User: Which surface of the target does this minibinder cover? The target is a Grx4-family monothiol glutaredoxin from a Marinimicrobia bacterium, possibly just one domain of it.

Target sequence: MVFIKGTKEMPMCGFSATVVNILNMYNLDYEFTNVLEDPNIRLKLSEFSNWPTIPQLFHNGELIGGCDITVELHNSGELKKIFEQ

Starting binder: SPERERLRAQLVALRAALERAARGPLTDDGFDAAVEAMLALRREIRRAGDEELFEELRKLLPMMERLIDQYARERGVDSEKIRARFRAQFFAR

Backbone model:
Amino acid sequence: MVFIKGTKEMPMCGFSATVVNILNMYNLDYEFTNVLEDPNIRLKLSEFSNWPTIPQLFHNGELIGGCDITVELHNSGELKKIFEQ
Amino acid sequence: SPERERLRAQLVALRAALERAARGPLTDDGFDAAVEAMLALRREIRRAGDEELFEELRKLLPMMERLIDQYARERGVDSEKIRARFRAQFFAR
């Protein structure tokens, strides 16, 4: 699950677009939530994850990170290992 | 060095951005940009191994924490755990 501004086909911010582009490289069937549909989505998400920004990437119910962390994990090869668990 | 001068310019720009964001109501996009800019600059400074620039960046941490409190306050969300998680990420590795 990834929480983004916009959709997988049309991200509405550069940070969301970056994460979507990375995820598409892994050929994953991932779900998304567009936080722009309802401002309460983002607020409840921040309380759940204790992370205040969008995007947010989750794997197996746990926050992996936002844009910066996802980029770092992708570039180090660690993101591939996470998805193989 | 050219890399150090570039990173210092980004640090100056980050400080200015944090100051601008703090003066008014925080938009979602403005807040996200500020947080991501700080984290990206932190990663680049750590990769460069520049302890002096990291200390300069660390001095902005109280300003970012106040911005997190302001963002949360404007939206009725508790900020204590959010600040704690951000601080842990800032000092990670």
């Amino acid at each position: 699950m990834v929480f983004i501004k916009g959709t997988k086909e049309m991200p509405m911010c550069g940070f969301s677009a970056t994460v979507v582009n990375i995820l598409n490289m892994y050929n994953l069937d991932y779900e998304f939530t567009n936080v722009l549909e309802d401002p309460n989505i983002r607020l409840k998400l921040s309380e759940f994850s204790n992370w205040p920004t969008i995007p947010q990437l989750f794997h197996n119910g746990e926050l992996i990170g936002g844009c910066d962390i996802t980029v770092e994990l992708h570039n180090s090869g660690e993101l591939k290992k996470i998805f193989e668990q | 060095s050219p890399e150090r001068e570039r990173l210092r310019a980004q640090l100056v720009a980050l400080r200015a951005a944090l100051e601008r964001a703090a003066r008014g109501p925080l938009t979602d996009d403005g807040f996200d940009a500020a947080v991501e800019a700080m984290l990206a600059l932190r990663r680049e400074i750590r990769r460069a191994g520049d302890e002096e620039l990291f200390e300069e960046l660390r001095k902005l941490l109280p300003m970012m924490e106040r911005l997190i409190d302001q963002y949360a306050r404007e939206r009725g969300v508790d900020s204590e755990k959010i600040r704690a998680r951000f601080r842990a990420q800032f000092f990670a590795r």

Expert: It covers the target's loop from Asn50 to Ile54, the helices carrying Arg42 and Asp68, and nearby Lys5 and Phe15. The binder's second and fourth helices supply most of the contacts. All structures and effects on binding here come from computational prediction, not measurement. Each round tests a mutation on the template, the best design so far.

User: The first round is D32A. What happens?

Expert: The binder's Asp32 forms salt bridges with the target's Lys5 and Arg42 and rests against Thr53. With alanine, computed binding drops sharply, and the variant cannot be placed reliably. Removing the carboxylate between those positive side chains probably costs an anchor. Asp32 stays.

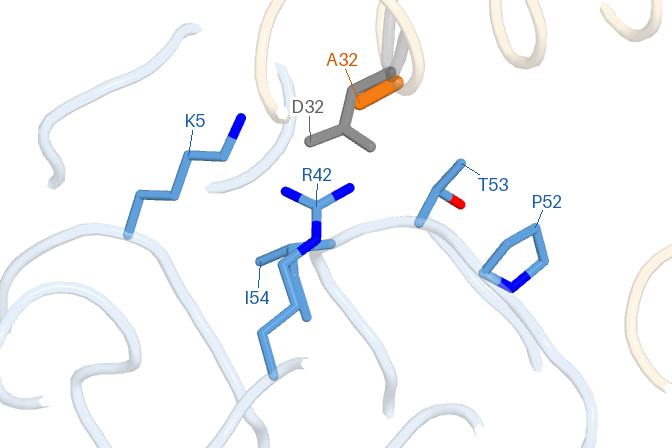
D32A, laid onto the earlier pose, with the old side chain gray, the new one orange, and target residues including Lys5, Arg42 and Thr53 blue. Only one of the repeated predictions is pictured each time, with dashes for its possible hydrogen bonds; the description keeps to bonds found in a majority of the models.

User: What about Q89H?

Expert: Gln89, on the binder's fourth helix, touches the target's Trp51 and Ile69. The mutation is predicted to improve binding and enters the template. Histidine has the same partners, so the contacts alone don't explain the gain, though a flat, rigid ring may fit those nonpolar side chains better.

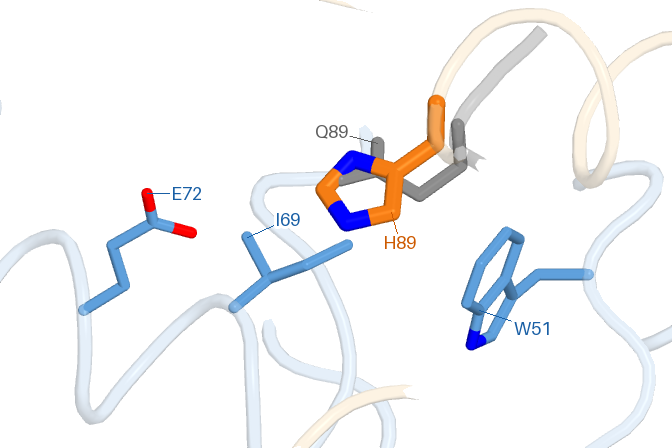
Q89H beside the target's Trp51, Ile69 and Glu72.

User: And R85K, on the same helix?

Expert: Arg85 hydrogen-bonds to the backbone of the target's Ser49 and lies against Asn50, Trp51 and Leu63. Computed binding is essentially unchanged. Lysine keeps all of this except the Leu63 contact, which therefore seems dispensable. The template retains arginine.

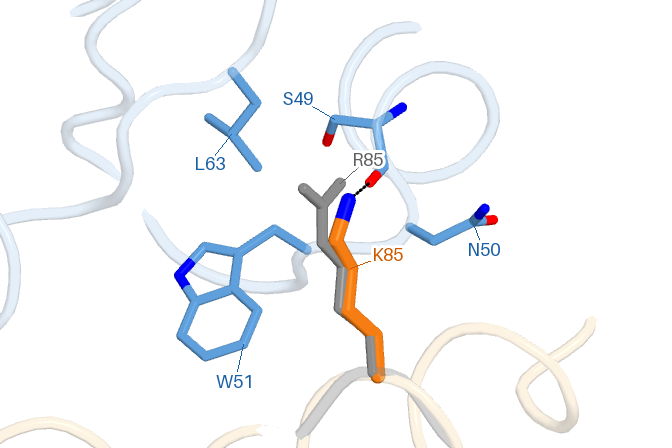
R85K with the target's Ser49, Asn50, Trp51 and Leu63.

User: How does I82V fare?

Expert: The binder's Ile82 sits against the target's Asn50 and Pro52. Valine makes no appreciable difference to predicted binding. It reaches the same residues, apparently well enough, although the binder's Val77 loses touch with the target's Glu47. Ile82 remains.

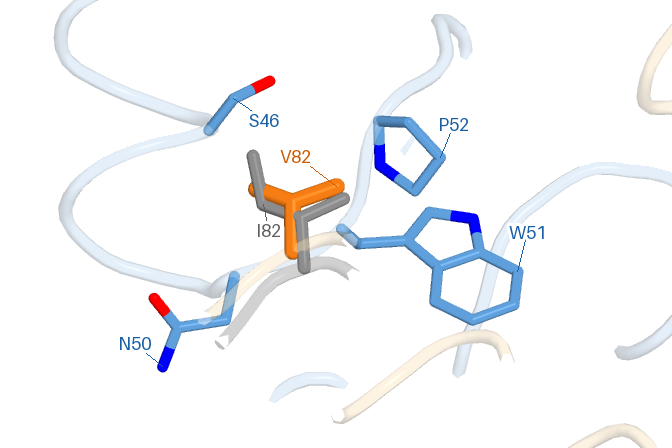
I82V near the target's Asn50, Trp51 and Pro52.

User: What does D32E do?

Expert: In the current template, Asp32 meets the target's Lys5, Arg42 and Thr53, and also hydrogen-bonds to the Ile54 backbone. The glutamate variant is a far poorer predicted binder and is dropped. These contacts all survive, but the binder's Glu36 loses its hydrogen bond to the target's Cys67 backbone, while the binder's Tyr71 gains contact with Pro52. The longer side chain may nudge the helix out of position, suggesting that length matters along with charge.

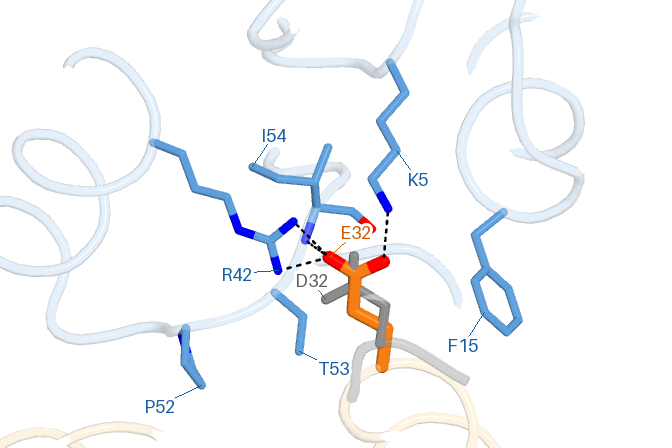
D32E among the target's Lys5, Arg42, Thr53 and Ile54.

User: Next is R43K.

Expert: Arg43, on the binder's second helix, forms a salt bridge with the target's Asp68 and touches Glu72. The modelled interaction gets weaker, so arginine stays. Lysine keeps the same contacts, leaving the cause unclear; arginine's broad guanidinium group may simply engage this acidic patch better.

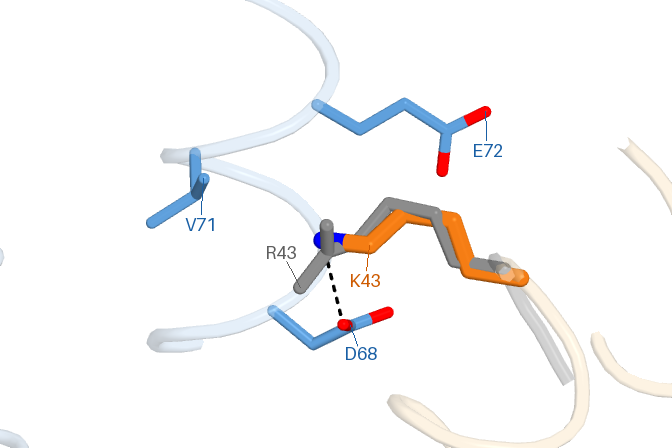
R43K facing the target's Asp68, Val71 and Glu72.

User: What about R93N?

Expert: Arg93, the binder's last residue, only grazes the target's Glu72. Predicted binding holds level. Asparagine has no consistent partner on the target, so this tail probably contributes little. The template is unchanged.

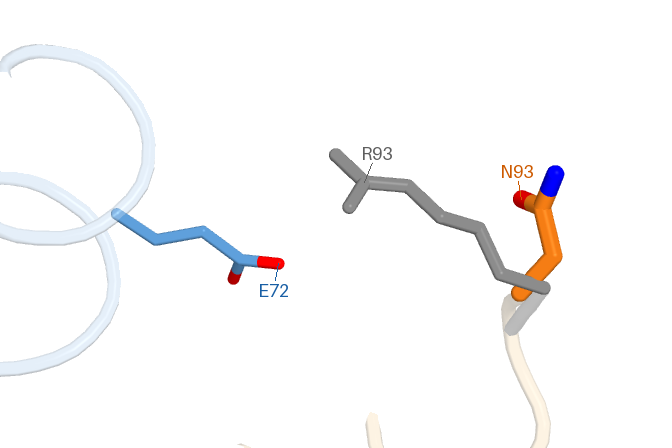
R93N near the target's Glu72.

User: And L39K?

Expert: Leu39, on the binder's second helix, lies against the target's Trp51 and Asp68. Lysine is predicted to impair binding severely and is not kept. It holds those contacts and adds a salt bridge to Asp68, but the binder's Glu36 loses the target's Cys67, and the binder's Arg85 loses Leu63. Confining a charge beside the tryptophan probably costs more than the salt bridge returns.

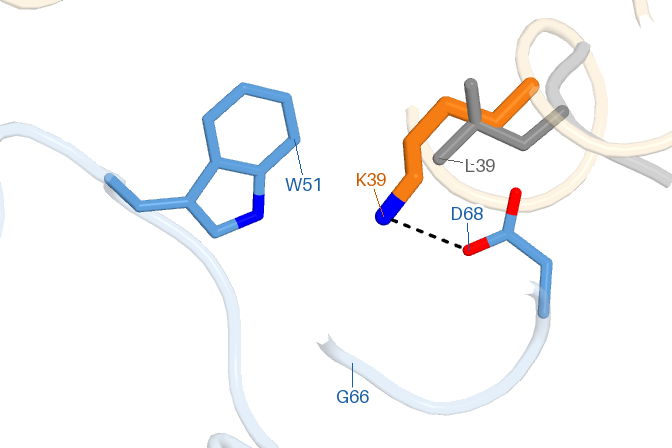
L39K with the target's Trp51, Gly66 and Asp68.

User: What happens with Y71L?

Expert: Tyr71, on the binder's third helix, hydrogen-bonds to the target's Arg42. Computed binding goes down, and tyrosine stays. Leucine is shorter, lacks a hydroxyl and merely brushes Arg42. The lost bond likely outweighs a contact gained between the binder's Ala33 and the target's Phe15.

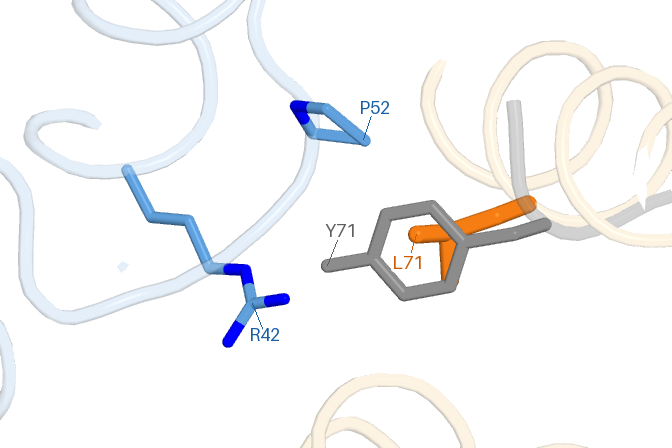
Y71L beside the target's Arg42 and Pro52.

User: How about D28T?

Expert: The binder's Asp28 rests against the target's Arg42 and forms a salt bridge with it. The mutation is predicted to weaken binding, so it is set aside. Threonine still touches the arginine but has no charge to pair with it, the probable reason for the loss.

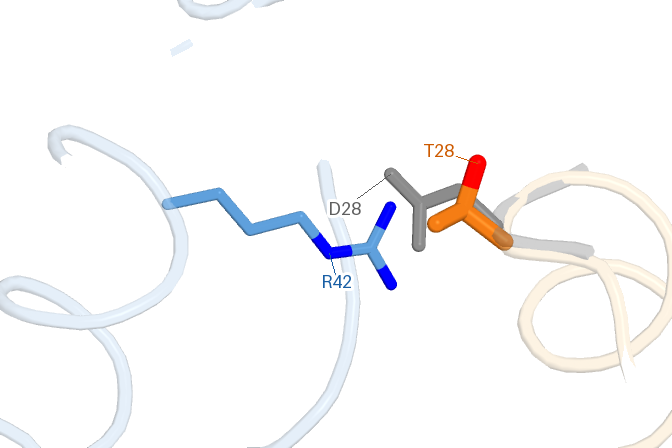
D28T next to the target's Arg42.

User: What does R43Y do?

Expert: It replaces the binder arginine that pairs with the target's Asp68 and touches Glu72. The result is a poorer predicted binder, and Arg43 remains. Tyrosine keeps only the Glu72 contact, and the binder's Val77 slips off the target's Leu43. Together with the lysine result, this suggests the patch prefers arginine's combination of charge and shape.

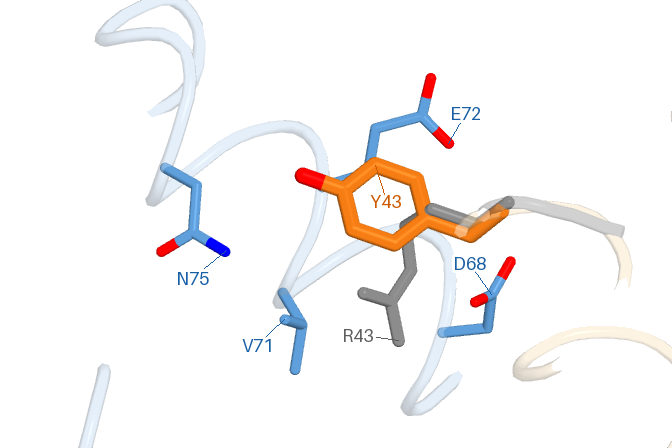
R43Y with the target's Asp68, Val71, Glu72 and Asn75.

User: And R85M?

Expert: The binder's Arg85 bonds to the target's Ser49 backbone and contacts Asn50, Trp51 and Leu63. With methionine, the modelled interaction gets much weaker, so the template stands. Methionine loses Ser49 and Leu63 and instead touches Ser46, Asn50, Trp51 and Pro52. The binder's Phe31 also leaves the target's Pro52 and Thr53, and the binder's Glu36 trades its Cys67 hydrogen bond for one to Thr53. This broad rearrangement may matter more than any single lost contact.

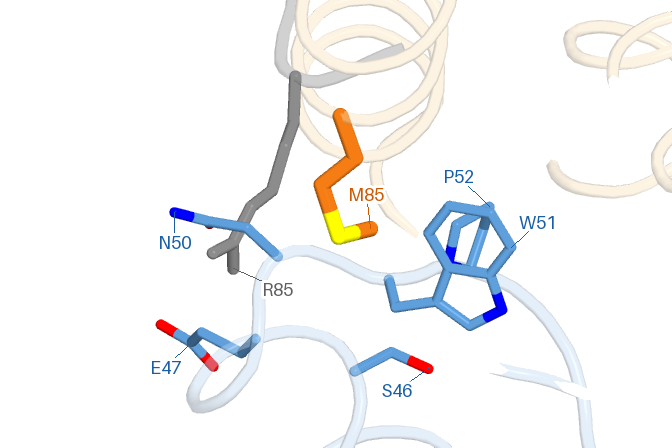
R85M, with the old binder laid onto the new pose, near the target's Ser46, Asn50, Trp51 and Pro52.

User: What comes of E36Q?

Expert: The binder's Glu36 touches the target's Phe15 and Cys67 and hydrogen-bonds to the backbone of Cys67 and Asp68. Computed binding falls, and glutamate is retained. Glutamine lies against all of these residues but loses the bond to Cys67. Backbone NH groups at the start of a helix often favor a negative partner, which could explain the preference.

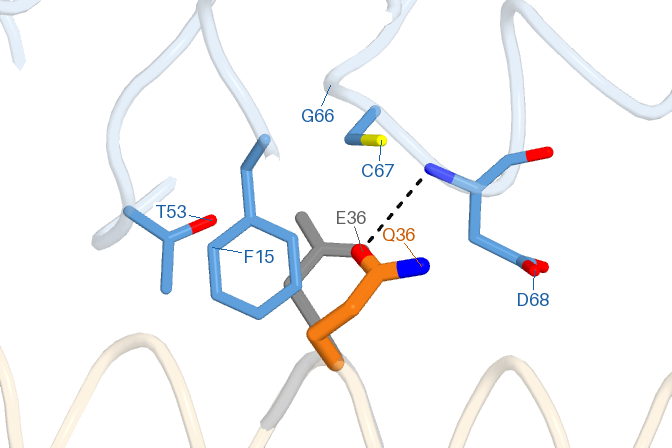
E36Q by the target's Phe15, Cys67 and Asp68.

User: What about A72F?

Expert: Ala72, on the binder's third helix, makes no consistent contact with the target. Phenylalanine is predicted to strengthen binding and joins His89 in the template. Its ring reaches the target's Leu43, Ser46 and Pro52, probably filling a partly nonpolar space that alanine leaves open. The binder's Ile82 also gains Ser46 and its Ala33 gains Phe15, while its Phe31 loses Thr53.

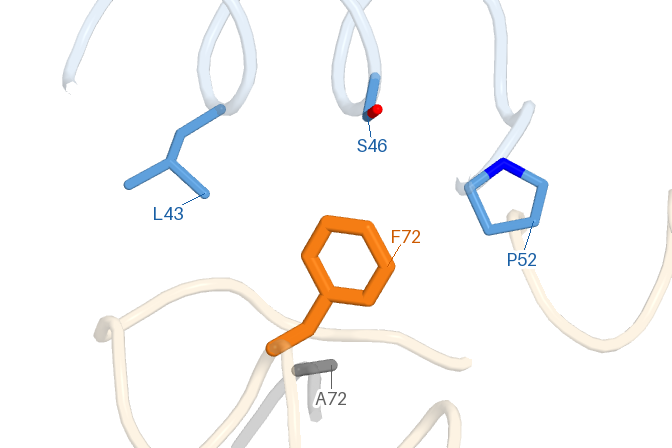
A72F with the target's Leu43, Ser46 and Pro52.

User: How does D28Y fare?

Expert: The binder's Asp28 is still paired with the target's Arg42. Computed binding goes down steeply with tyrosine, so aspartate stays. The ring touches the target's Lys5, Leu36 and Arg42, but the salt bridge is gone, and the binder's Asp32 loses its bond to the Ile54 backbone. As with threonine, the missing charge likely hurts, and here added bulk may also disturb the neighboring anchor.

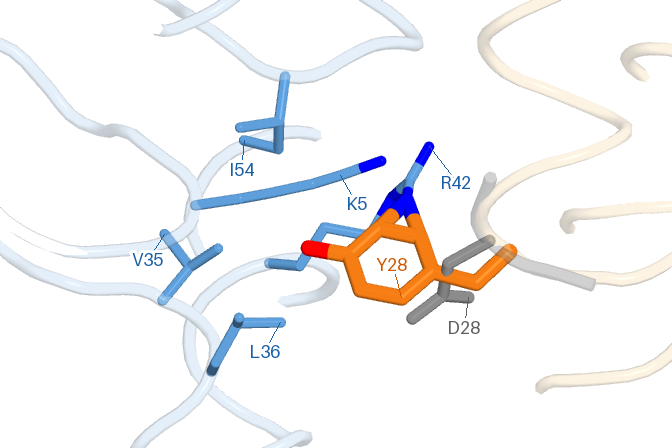
D28Y among the target's Lys5, Leu36 and Arg42.

User: And R85L?

Expert: In this template too, Arg85 bonds to the target's Ser49 backbone and touches Asn50, Trp51 and Leu63. Predicted binding barely moves, and arginine is kept. Leucine contacts only Asn50 and Trp51, so neither the charge nor the hydrogen bond seems essential. Methionine's penalty may instead reflect its altered pose, though it arises on an earlier template.

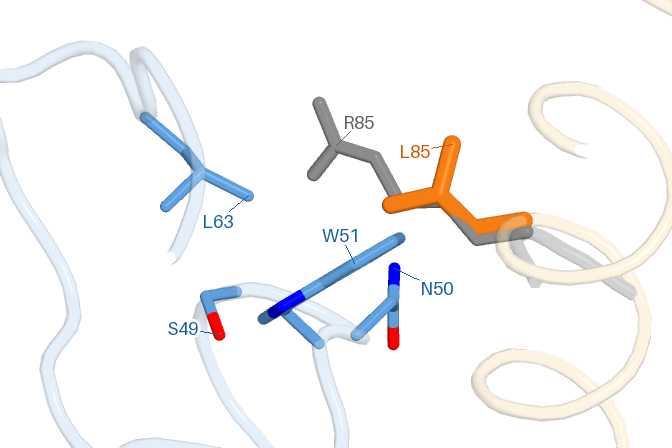
R85L with the target's Ser49, Asn50, Trp51 and Leu63.

User: Which design comes out best overall?

Expert: The one carrying Q89H+A72F, a far better predicted binder than the start, with a confidently modelled interface.

Its sequence: SPERERLRAQLVALRAALERAARGPLTDDGFDAAVEAMLALRREIRRAGDEELFEELRKLLPMMERLIDQYFRERGVDSEKIRARFRAHFFAR

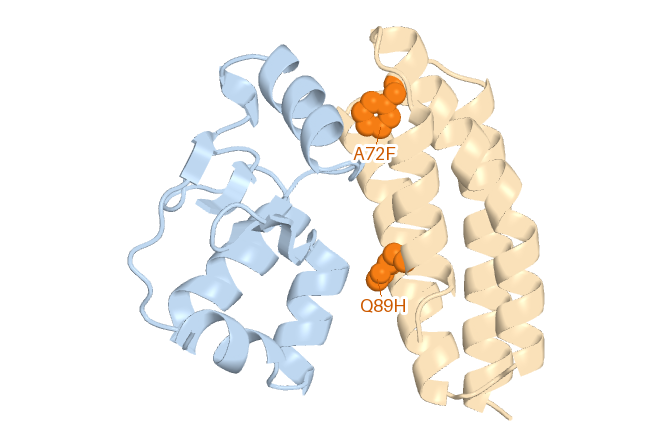
The final complex, with the target pale blue, the binder pale orange, and the side chains changed by Q89H+A72F as orange spheres.

User: So what does this target want from a binder?

Expert: The predictions favor short acidic side chains, Asp28 and Asp32, facing the target's basic patch of Arg42 and Lys5, with the binder's Tyr71 hydrogen-bonding to Arg42. Around the target's Cys67 and Asp68, they favor glutamate at binder position 36 for the backbone and arginine at 43 for the Asp68 side chain.

Elsewhere they favor close packing: the binder's Leu39 against Trp51, His89 against Trp51 and Ile69, and Phe72 against Leu43, Ser46 and Pro52. The binder tolerates valine at 82, lysine or leucine at 85, and asparagine at 93.

They argue against shortening or lengthening Asp32, removing the charge at 28 or 36, putting lysine at 39, swapping Arg43 for lysine or tyrosine, losing Tyr71, and using methionine at 85. Even a new salt bridge or added contacts can come with weaker predicted binding when neighboring interactions suffer.